# Mutating an antibody Fv against a DUF4258 domain-containing protein

The target was a DUF4258 domain-containing protein: MNFEIIGKTEQIEVIASGKSIHDLRRLEKQYGQGKWRKLKGIALVRLTNGRIRRAELHWYEAHGMGKKEIKRKRYLD

The starting Fv, with heavy (H:) and light (L:) chains each numbered sequentially: VH: EVQLVESGGGLVQPGGSLRLSCAASGYSISDSYVHWVRQAPGKGLEWIGGIDPFLNITIFSPKFKGRFTISADTSKNTAYLQMNSLRAEDTAVYYCARSTLMVVFAYWGQGTLVTVSS VL: DIQMTQSPSSLSASVGDRVTITCRASSSSSDDSLHWYQQKPGKAPKLLIYSDTRLQSGVPSRFSGSRSGTDFTLTISSLQPEDFATYYCQQDLFLKLLYTFGQGTKVEIK

A model of the two together, with the target as the first chain:
């Protein structure tokens, strides 16, 4: 990750699960078989230039495992 | 070997507070949710809530939202359950549990007994 | 409200009997899964069956799980002395980040 997550991640929502995840087969091959879901949440992030931005983050997990490929989807500030 | 060890249980008066600890070993608690489940004497299992320590996300059963607080200290590899304004019905064995990729409550600690009594 | 109704609350059986325990969910999604746990007095629950039908490693093959819609069944094909315990179903409401246990079934020696 080229940013740092600061404090709590809030407004957690499941936005895709199982078969509705386009990359499901890749996730399972790379990280293992599991009950995969794609989530979004809102957090403060510290950028590489030191600025702090409020961002919507997306990630994949299976029961909290595999918090992989965390992406800043958009800034909200 | 994955182990979870609960501690901090004991006798407390109604209206009191207590903090339980779930010390993990054999893995990093940042890797998965840590959950709290309780069981009143002679009764069934009841999910309280869980924490993802890496993203600092907490989730709760609707019954417990606002009553208890869940936190973690990754440097100590330990999760916590803070219980306030305790009542007699909170008397239970409190377990922590760890998820795997397929199962939410895959590994369990031995439990710690909380007794709320005058 | 999402509820698991587990039946029976208790049963008496003899060694060698076929035992069936049922859980019914008040609602279901194709993404939801159900797990079965065994608990002996003074011990933490132990996972038996996960994701409706999958046998946990180290669990004897006399245990099996099945699903039909919102009805879930744990079967012990030939009850053994070590199987006298309380059994719980637990639903994983995957899209809701919610988890619910059935009230338990105590299996006792006849």
């Amino acid at each position: 990750m080229n940013f740092e997550i600061i404090g709590k991640t809030e407004q957690i929502e499941v936005i895709a699960s199982g078969k509705s995840i386009h990359d499901l087969r890749r996730l399972e091959k790379q990280y293992g078989q599991g009950k995969w879901r794609k989530l979004k949440g809102i957090a403060l992030v510290r950028l590489t230039n030191g600025r702090i931005r409020r961002a919507e983050l997306h990630w994949y997990e299976a029961h909290g495992m595999g918090k992989k490929e965390i992406k800043r989807k958009r800034y909200l500030d | 070997e994955v182990q979870l060890v609960e501690s901090g249980g004991g006798l407390v008066q109604p209206g009191g507070s207590l903090r339980l600890s779930c010390a993990a070993s054999g893995y990093s608690i940042s890797d998965s949710y840590v959950h709290w489940v309780r069981q009143a004497p002679g009764k069934g299992l009841e999910w309280i809530g869980g924490i993802d320590p890496f993203l600092n996300i907490t989730i709760f059963s609707p019954k417990f939202k606002g009553r208890f607080t869940i936190s973690a200290d990754t440097s100590k590899n330990t999760a916590y359950l803070q219980m306030n304004s305790l009542r007699a019905e909170d008397t239970a064995v409190y377990y922590c549990a760890r998820s795997t990729l397929m199962v939410v409550f895959a590994y369990w600690g031995q439990g710690t007994l909380v007794t709320v009594s005058s | 409200d999402i509820q698991m109704t587990q039946s029976p609350s208790s049963l008496s059986a003899s060694v060698g009997d076929r035992v069936t325990i049922t859980c019914r969910a008040s609602s279901s999604s194709s993404d939801d899964s159900l797990h079965w746990y065994q608990q002996k007095p003074g011990k933490a629950p132990k996972l038996l069956i996960y994701s409706d039908t999958r046998l946990q490693s180290g669990v004897p093959s006399r245990f099996s799980g099945s699903r039909s819609g919102t009805d879930f069944t744990l079967t012990i094909s030939s009850l053994q002395p070590e199987d006298f315990a309380t059994y719980y179903c637990q639903q994983d409401l995957f899209l809701k980040l919610l988890y619910t246990f059935g009230q338990g079934t105590k299996v006792e020696i006849k």

All structures were computed, and every effect on binding was estimated from those models rather than measured.

## Candidate 1: H:Asn56→Tyr

H:Asn56→Tyr was predicted to bind about as tightly as the starting design, which remained the incumbent. In CDR-H2, asparagine had rested against target Gly7 and Lys8, whereas tyrosine met only Lys8. The larger ring found no additional partner on this loop.

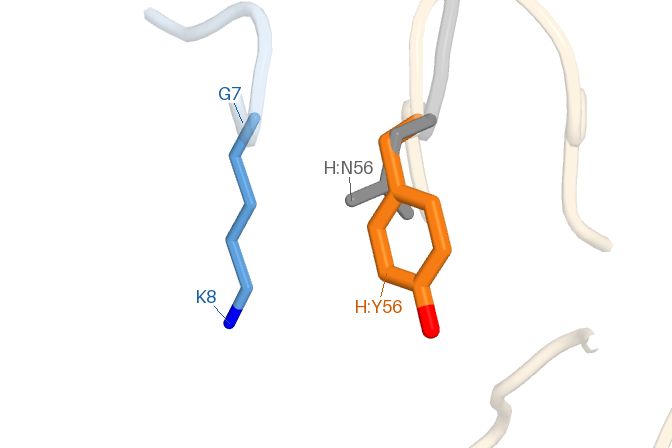
H:Asn56→Tyr beside target Gly7 and Lys8, with the old side chain gray, the new one orange and target residues blue. Dashes in these pictures mark polar contacts in a single prediction; the description keeps to bonds found in a majority of the models.

## Candidate 2: H:Ser32→Thr

With H:Ser32→Thr, the Fv was predicted to bind far more weakly. This CDR-H1 serine had lain against target Met65. Threonine's extra methyl group may have crowded the site, but the mutant complex could not be modelled reliably, so the cause stayed uncertain.

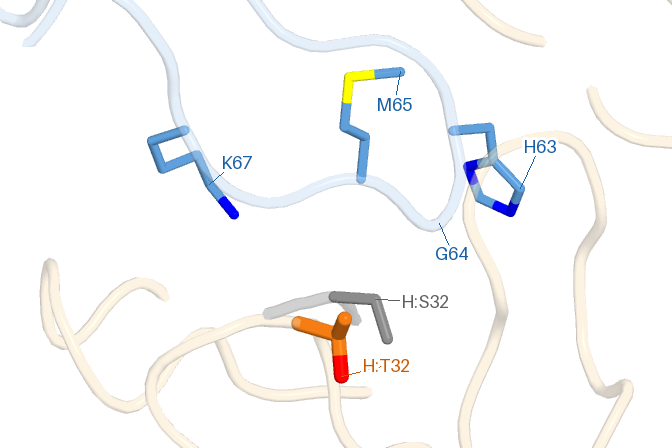
H:Ser32→Thr with target His63, Gly64, Met65 and Lys67.

## Candidate 3: H:Ser32→Arg

H:Ser32→Arg weakened predicted binding. Arginine preserved the contact with target Met65, and L:Tyr99 gained a hydrogen bond to target Arg37, so the contacts did not explain the decline. Together with the threonine result, it suggested that this position suited a small side chain.

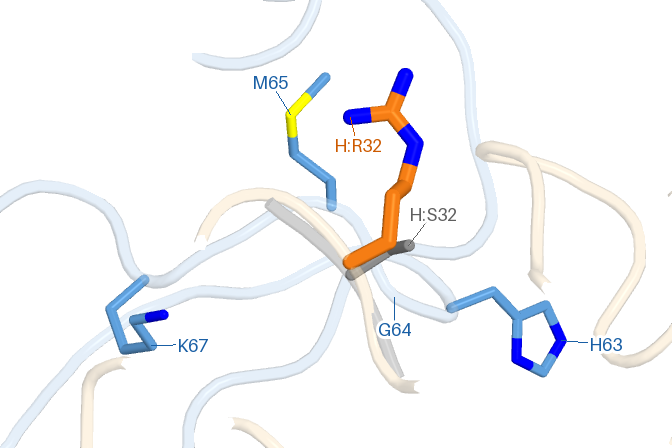
H:Ser32→Arg with target His63, Gly64, Met65 and Lys67.

## Candidate 4: H:Arg98→Ser

The CDR-H3 mutant H:Arg98→Ser was predicted to bind much more weakly. Arginine had only grazed target Met65, and serine made no lasting contact. The Fv shifted on the target: H:Ser32 left Met65, while H:Ser30 and H:Phe54 lost their hold on Lys67. Arginine therefore probably helped position the binding loops.

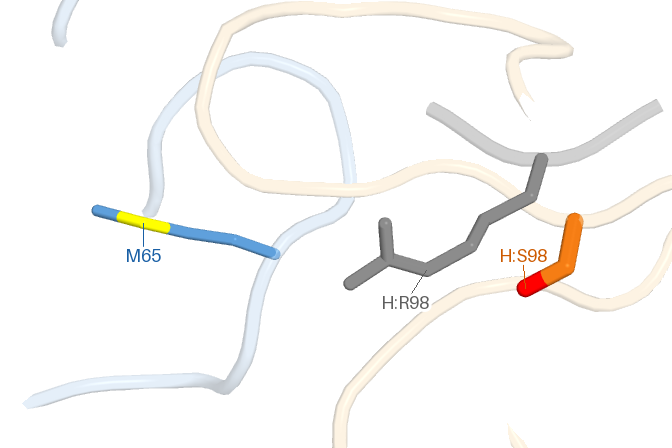
H:Arg98→Ser near target Met65.

## Candidate 5: H:Met102→Gly/L:Leu97→Asp

The pair H:Met102→Gly/L:Leu97→Asp gave weaker predicted binding. In CDR-H3, methionine's packing against target Gly34 and Lys35 gave way to a main-chain hydrogen bond with His63, and neighbouring H:Leu101 lost its backbone bond to Lys35. In CDR-L3, aspartate abandoned leucine's contact with target Val14. A looser heavy-chain loop or a charge facing a nonpolar patch could each have been responsible.

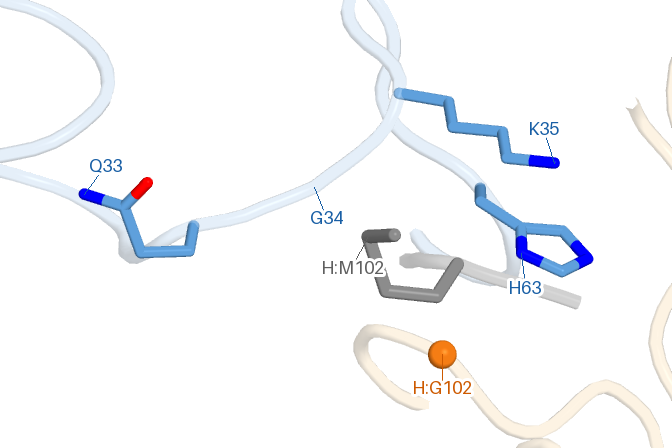
H:Met102→Gly with target Gln33, Gly34, Lys35 and His63.

## Candidate 6: H:Leu101→Arg

Carrying H:Leu101→Arg, the Fv was predicted to bind more tightly and became the incumbent. The CDR-H3 leucine had touched target Gly32, Gln33, Ala62 and Met65. Arginine kept Ala62, Met65 and the main-chain bond to Lys35, while reaching Gly34 and hydrogen-bonding to the Gln33 backbone.

Arginine offers a hydrocarbon stem for packing and a tip that donates hydrogen bonds to exposed carbonyls. That combination apparently outweighed the loss of contacts from H:Ser30 to target Lys67 and from H:Ser99 to target His63.

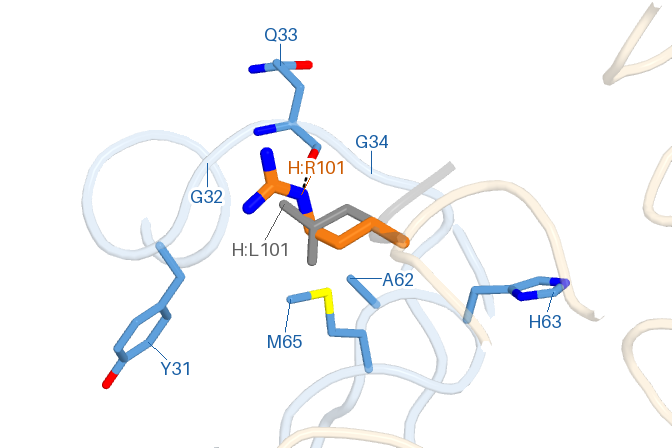
H:Leu101→Arg among target Tyr31 to Gly34, Ala62, His63 and Met65.

## Candidate 7: H:Asp52→Glu

H:Asp52→Glu left predicted binding level with the new incumbent and was not kept. Both acids lay against target Lys67 and formed a salt bridge with it. At this CDR-H2 position, charge seemed to matter more than exact length.

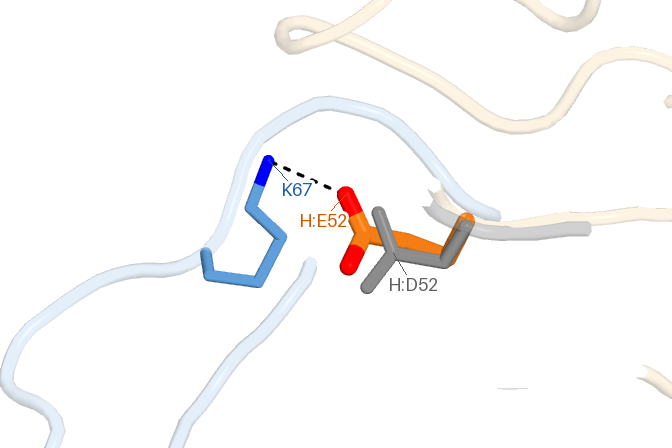
H:Asp52→Glu beside target Lys67.

## Candidate 8: H:Asp31→Phe/H:Tyr33→Trp

Predicted binding hardly moved with the CDR-H1 pair H:Asp31→Phe/H:Tyr33→Trp, and the incumbent stood. Phenylalanine retained aspartate's main-chain bond to target Gly66. Tryptophan covered target Gly64 as tyrosine had, adding hydrogen bonds to its backbone and to Glu61. However, H:Asp52 came close to that same glutamate, and repulsion may have offset the gains.

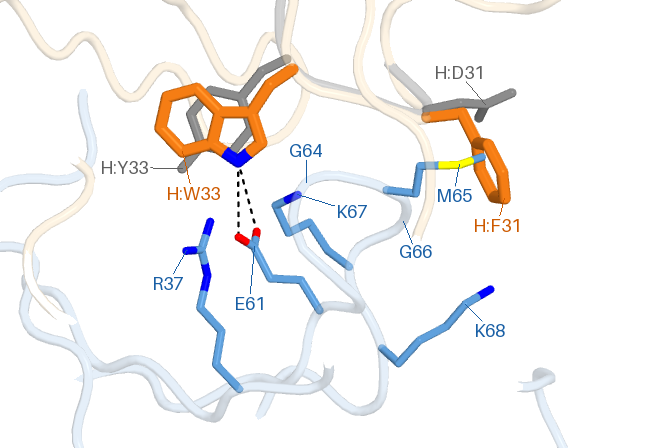
H:Asp31→Phe/H:Tyr33→Trp with target Arg37, Glu61 and Gly64 to Lys68.

## Candidate 9: H:Tyr33→Gln

H:Tyr33→Gln was predicted to bind more weakly. Glutamine still touched target Gly64 and also reached His63, but the hydrogen bonds from L:Asp92 to His63 and from H:Asp31 to target Gly66 disappeared. H:Asp52 also approached target Glu61. A large aromatic ring may have helped keep this target loop aligned with its partners.

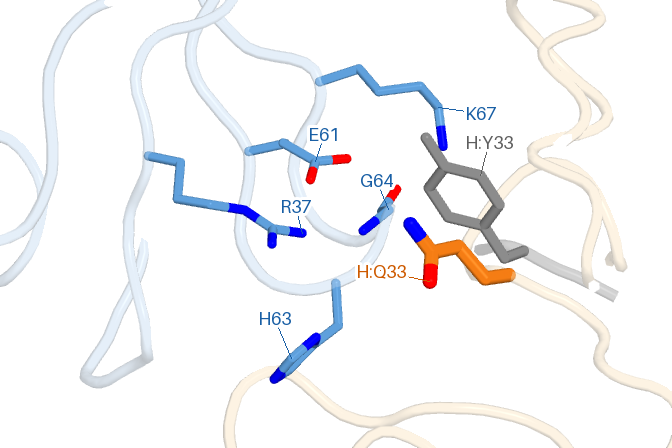
H:Tyr33→Gln with target Arg37, Glu61, His63, Gly64 and Lys67.

## Candidate 10: H:Asp52→Trp

Predicted binding fell steeply with H:Asp52→Trp. The indole spread across target Trp59, Glu61, Gly64 and Lys67 and hydrogen-bonded to the Gly64 backbone, but the salt bridge to Lys67 was gone. H:Leu55 also lost that lysine, and H:Asp31 lost target Gly66. Broader contact apparently could not repay the missing charge and disturbed neighbours.

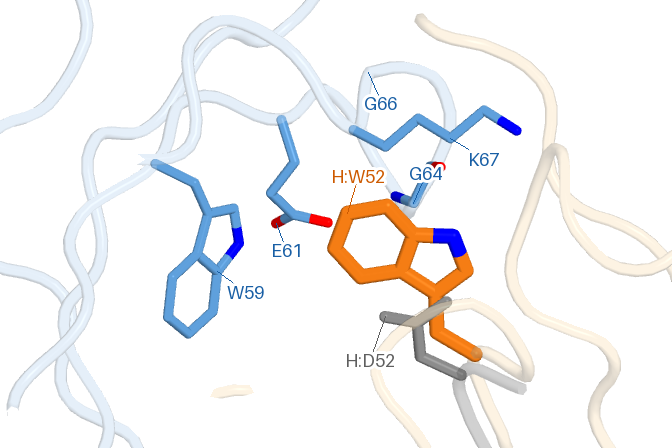
H:Asp52→Trp among target Trp59, Glu61, Gly64, Gly66 and Lys67.

## Candidate 11: L:Leu95→Val

The L:Leu95→Val mutant was predicted to bind more tightly, so valine joined H:Arg101 in the incumbent. The CDR-L3 leucine had only brushed target Val14 and Ser17, whereas valine settled against Val14. The shorter nonpolar side chain probably fitted this strand better, although H:Arg101 lost its bond to target Gln33.

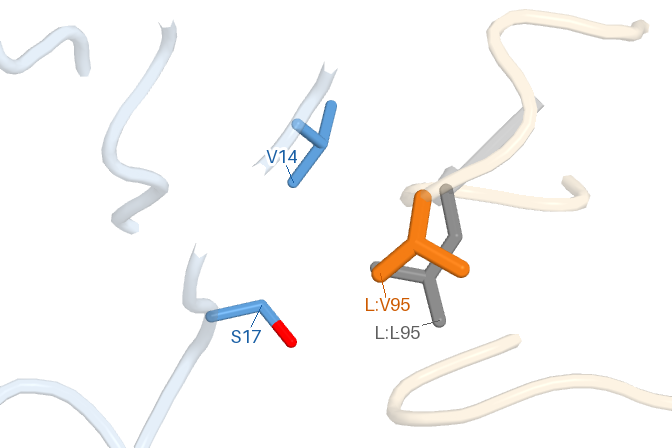
L:Leu95→Val beside target Val14 and Ser17.

## Candidate 12: H:Leu55→Phe/H:Thr100→Asn

H:Leu55→Phe/H:Thr100→Asn tightened predicted binding, and both mutations entered the incumbent. In CDR-H2, phenylalanine kept leucine's contacts with target Trp59 and Lys67 and extended over Ile5, Thr9 and Ile70. It gained a main-chain bond to Thr9 as H:Asn56 lost one.

In CDR-H3, asparagine merely skimmed target Ala62, His63 and Met65, as threonine had, but adjacent H:Arg101 gained bonds to the target backbone at Gly32 and Gln33. Fuller coverage of a hydrophobic patch and a better-seated CDR-H3 were both plausible causes, as neither mutation was tested alone.

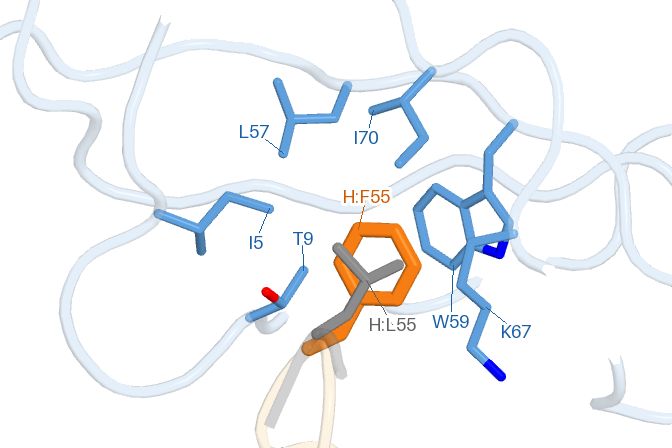
H:Leu55→Phe among target Ile5, Thr9, Leu57, Trp59, Lys67 and Ile70.

## Candidate 13: L:Tyr99→Lys

With L:Tyr99→Lys, the Fv was predicted to bind far more weakly. This CDR-L3 tyrosine had made only glancing contact with target Arg37 and His63. Lysine placed a positive charge near Arg37, which likely repelled it. Contacts also rearranged in CDR-H2, where H:Phe55 lost a main-chain bond to target Thr9.

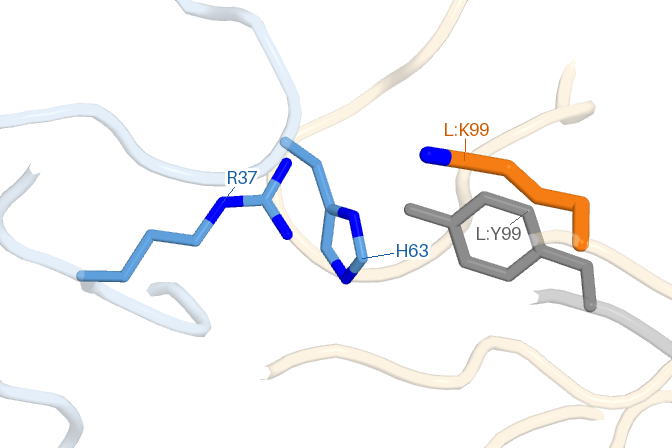
L:Tyr99→Lys near target Arg37 and His63.

## Candidate 14: H:Asn56→Gln

H:Asn56→Gln made no appreciable difference to predicted binding and was not adopted. The longer amide met target Gly7 and Lys8 just as asparagine did. Like the earlier tyrosine, it pointed to a tolerant position.

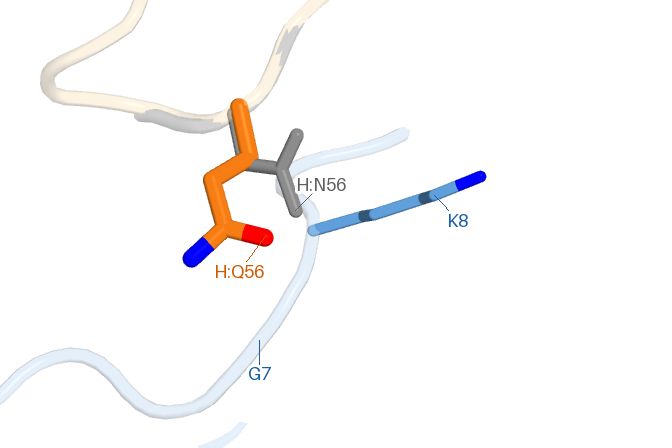
H:Asn56→Gln beside target Gly7 and Lys8.

## Candidate 15: H:Val104→Lys

Much weaker binding was predicted for H:Val104→Lys. The CDR-H3 valine had leaned on target His63, while lysine found no stable target partner. H:Asp31 and H:Tyr33 also lost target Gly66 and Gly64, respectively. A long, charged side chain in place of a compact nonpolar one probably unsettled the fit along this loop.

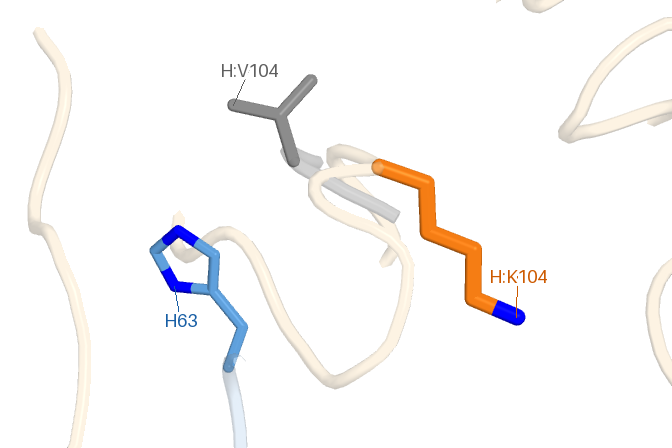
H:Val104→Lys near target His63.

## Candidate 16: H:Tyr33→His/L:Leu97→Tyr

The double mutant H:Tyr33→His/L:Leu97→Tyr was predicted to bind far more weakly. Histidine maintained the contact with target Gly64. The light-chain tyrosine kept target Val14, reached Leu39 and Arg37, and hydrogen-bonded to the latter, while H:Val104 parted from target His63. These contacts did not readily explain so large a decline, and neither mutation could be singled out.

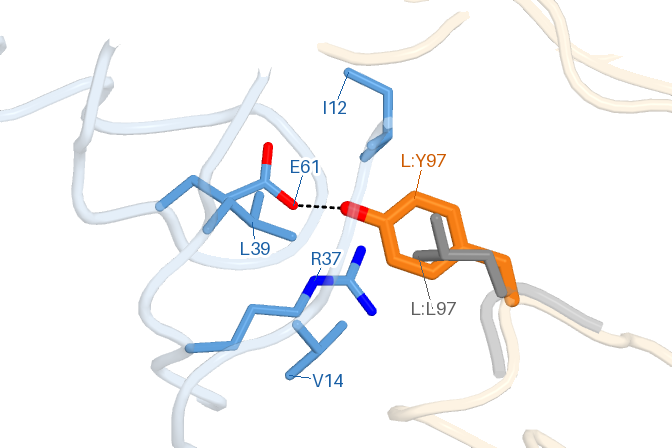
L:Leu97→Tyr with target Ile12, Val14, Arg37, Leu39 and Glu61.

## Candidate 17: L:Asp92→Asn

L:Asp92→Asn sharply reduced predicted affinity. The CDR-L3 aspartate had sat against target His63 and hydrogen-bonded to it, whereas asparagine scarcely reached it. H:Arg101 also lost bonds to the target backbone at Tyr31 and Gly32. Because acid and amide are nearly identical in size, the charged carboxylate was probably what suited the histidine.

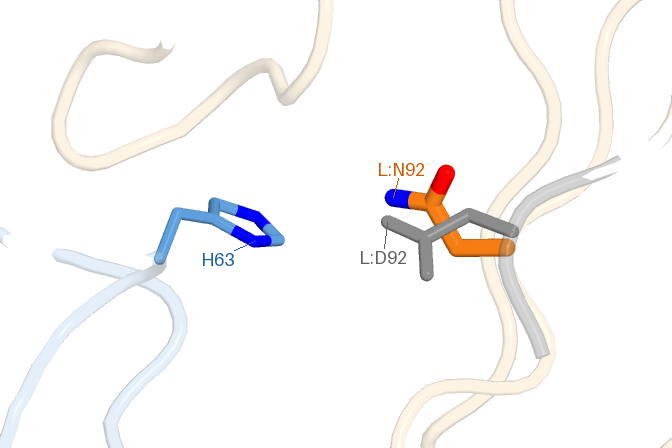
L:Asp92→Asn beside target His63.

## Candidate 18: H:Asp31→Tyr

H:Asp31→Tyr was predicted to bind about as tightly as the incumbent, which was retained. The hydrogen bond to target Gly66 persisted, as it had with phenylalanine. It joined backbone to backbone, which likely explained why the side chain mattered little.

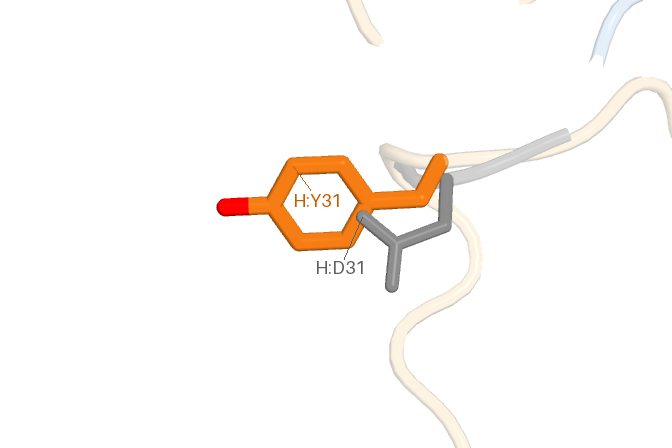
H:Asp31→Tyr, with no target residue near enough to be drawn.

## The resulting design

The best design came from candidate 12 and carried H:Leu55→Phe/H:Thr100→Asn/H:Leu101→Arg/L:Leu95→Val. It was predicted to bind far more tightly than the starting Fv, with a confidently modelled interface.

Its sequence was: VH: EVQLVESGGGLVQPGGSLRLSCAASGYSISDSYVHWVRQAPGKGLEWIGGIDPFFNITIFSPKFKGRFTISADTSKNTAYLQMNSLRAEDTAVYYCARSNRMVVFAYWGQGTLVTVSS VL: DIQMTQSPSSLSASVGDRVTITCRASSSSSDDSLHWYQQKPGKAPKLLIYSDTRLQSGVPSRFSGSRSGTDFTLTISSLQPEDFATYYCQQDLFVKLLYTFGQGTKVEIK

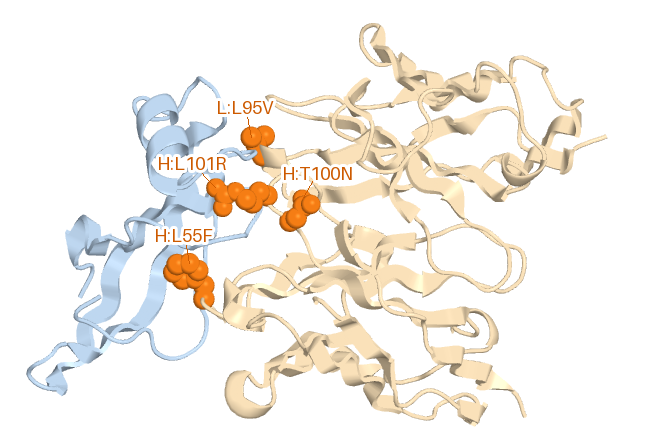
The final complex, with the target pale blue, the binder pale orange and the mutated side chains as orange spheres.

## What this target wanted from a binder

The predictions favored nonpolar side chains over the target's hydrophobic patches. H:Phe54, H:Phe55 (introduced together with H:Asn100) and H:Ile57 covered the region around target Trp59 and Ile70. L:Val95 and L:Leu97 met target Val14, and aromatic L:Phe94 lay along target Lys35 to Arg37.

They also favored precisely placed polar groups: an acid at H:52 for target Lys67, aspartate at L:92 for target His63, and arginine at H:101 for the target backbone from Tyr31 to Gln33. Around the target's His63 to Met65 loop, the models preferred small H:Ser32, a large aromatic at H:33 and compact H:Val104. H:Arg98 and L:Tyr99 were worth keeping despite little direct contact, whereas H:31 and H:56 tolerated the replacements tried.

The predictions argued against neutralizing either key acid, enlarging H:Ser32, or placing lysine at L:99 or H:104. Replacing H:Met102 or L:Leu97 also looked unfavorable, though only paired mutations supported that. Added contacts alone did not ensure tighter predicted binding, particularly when a salt bridge or an established hold on target His63 was lost.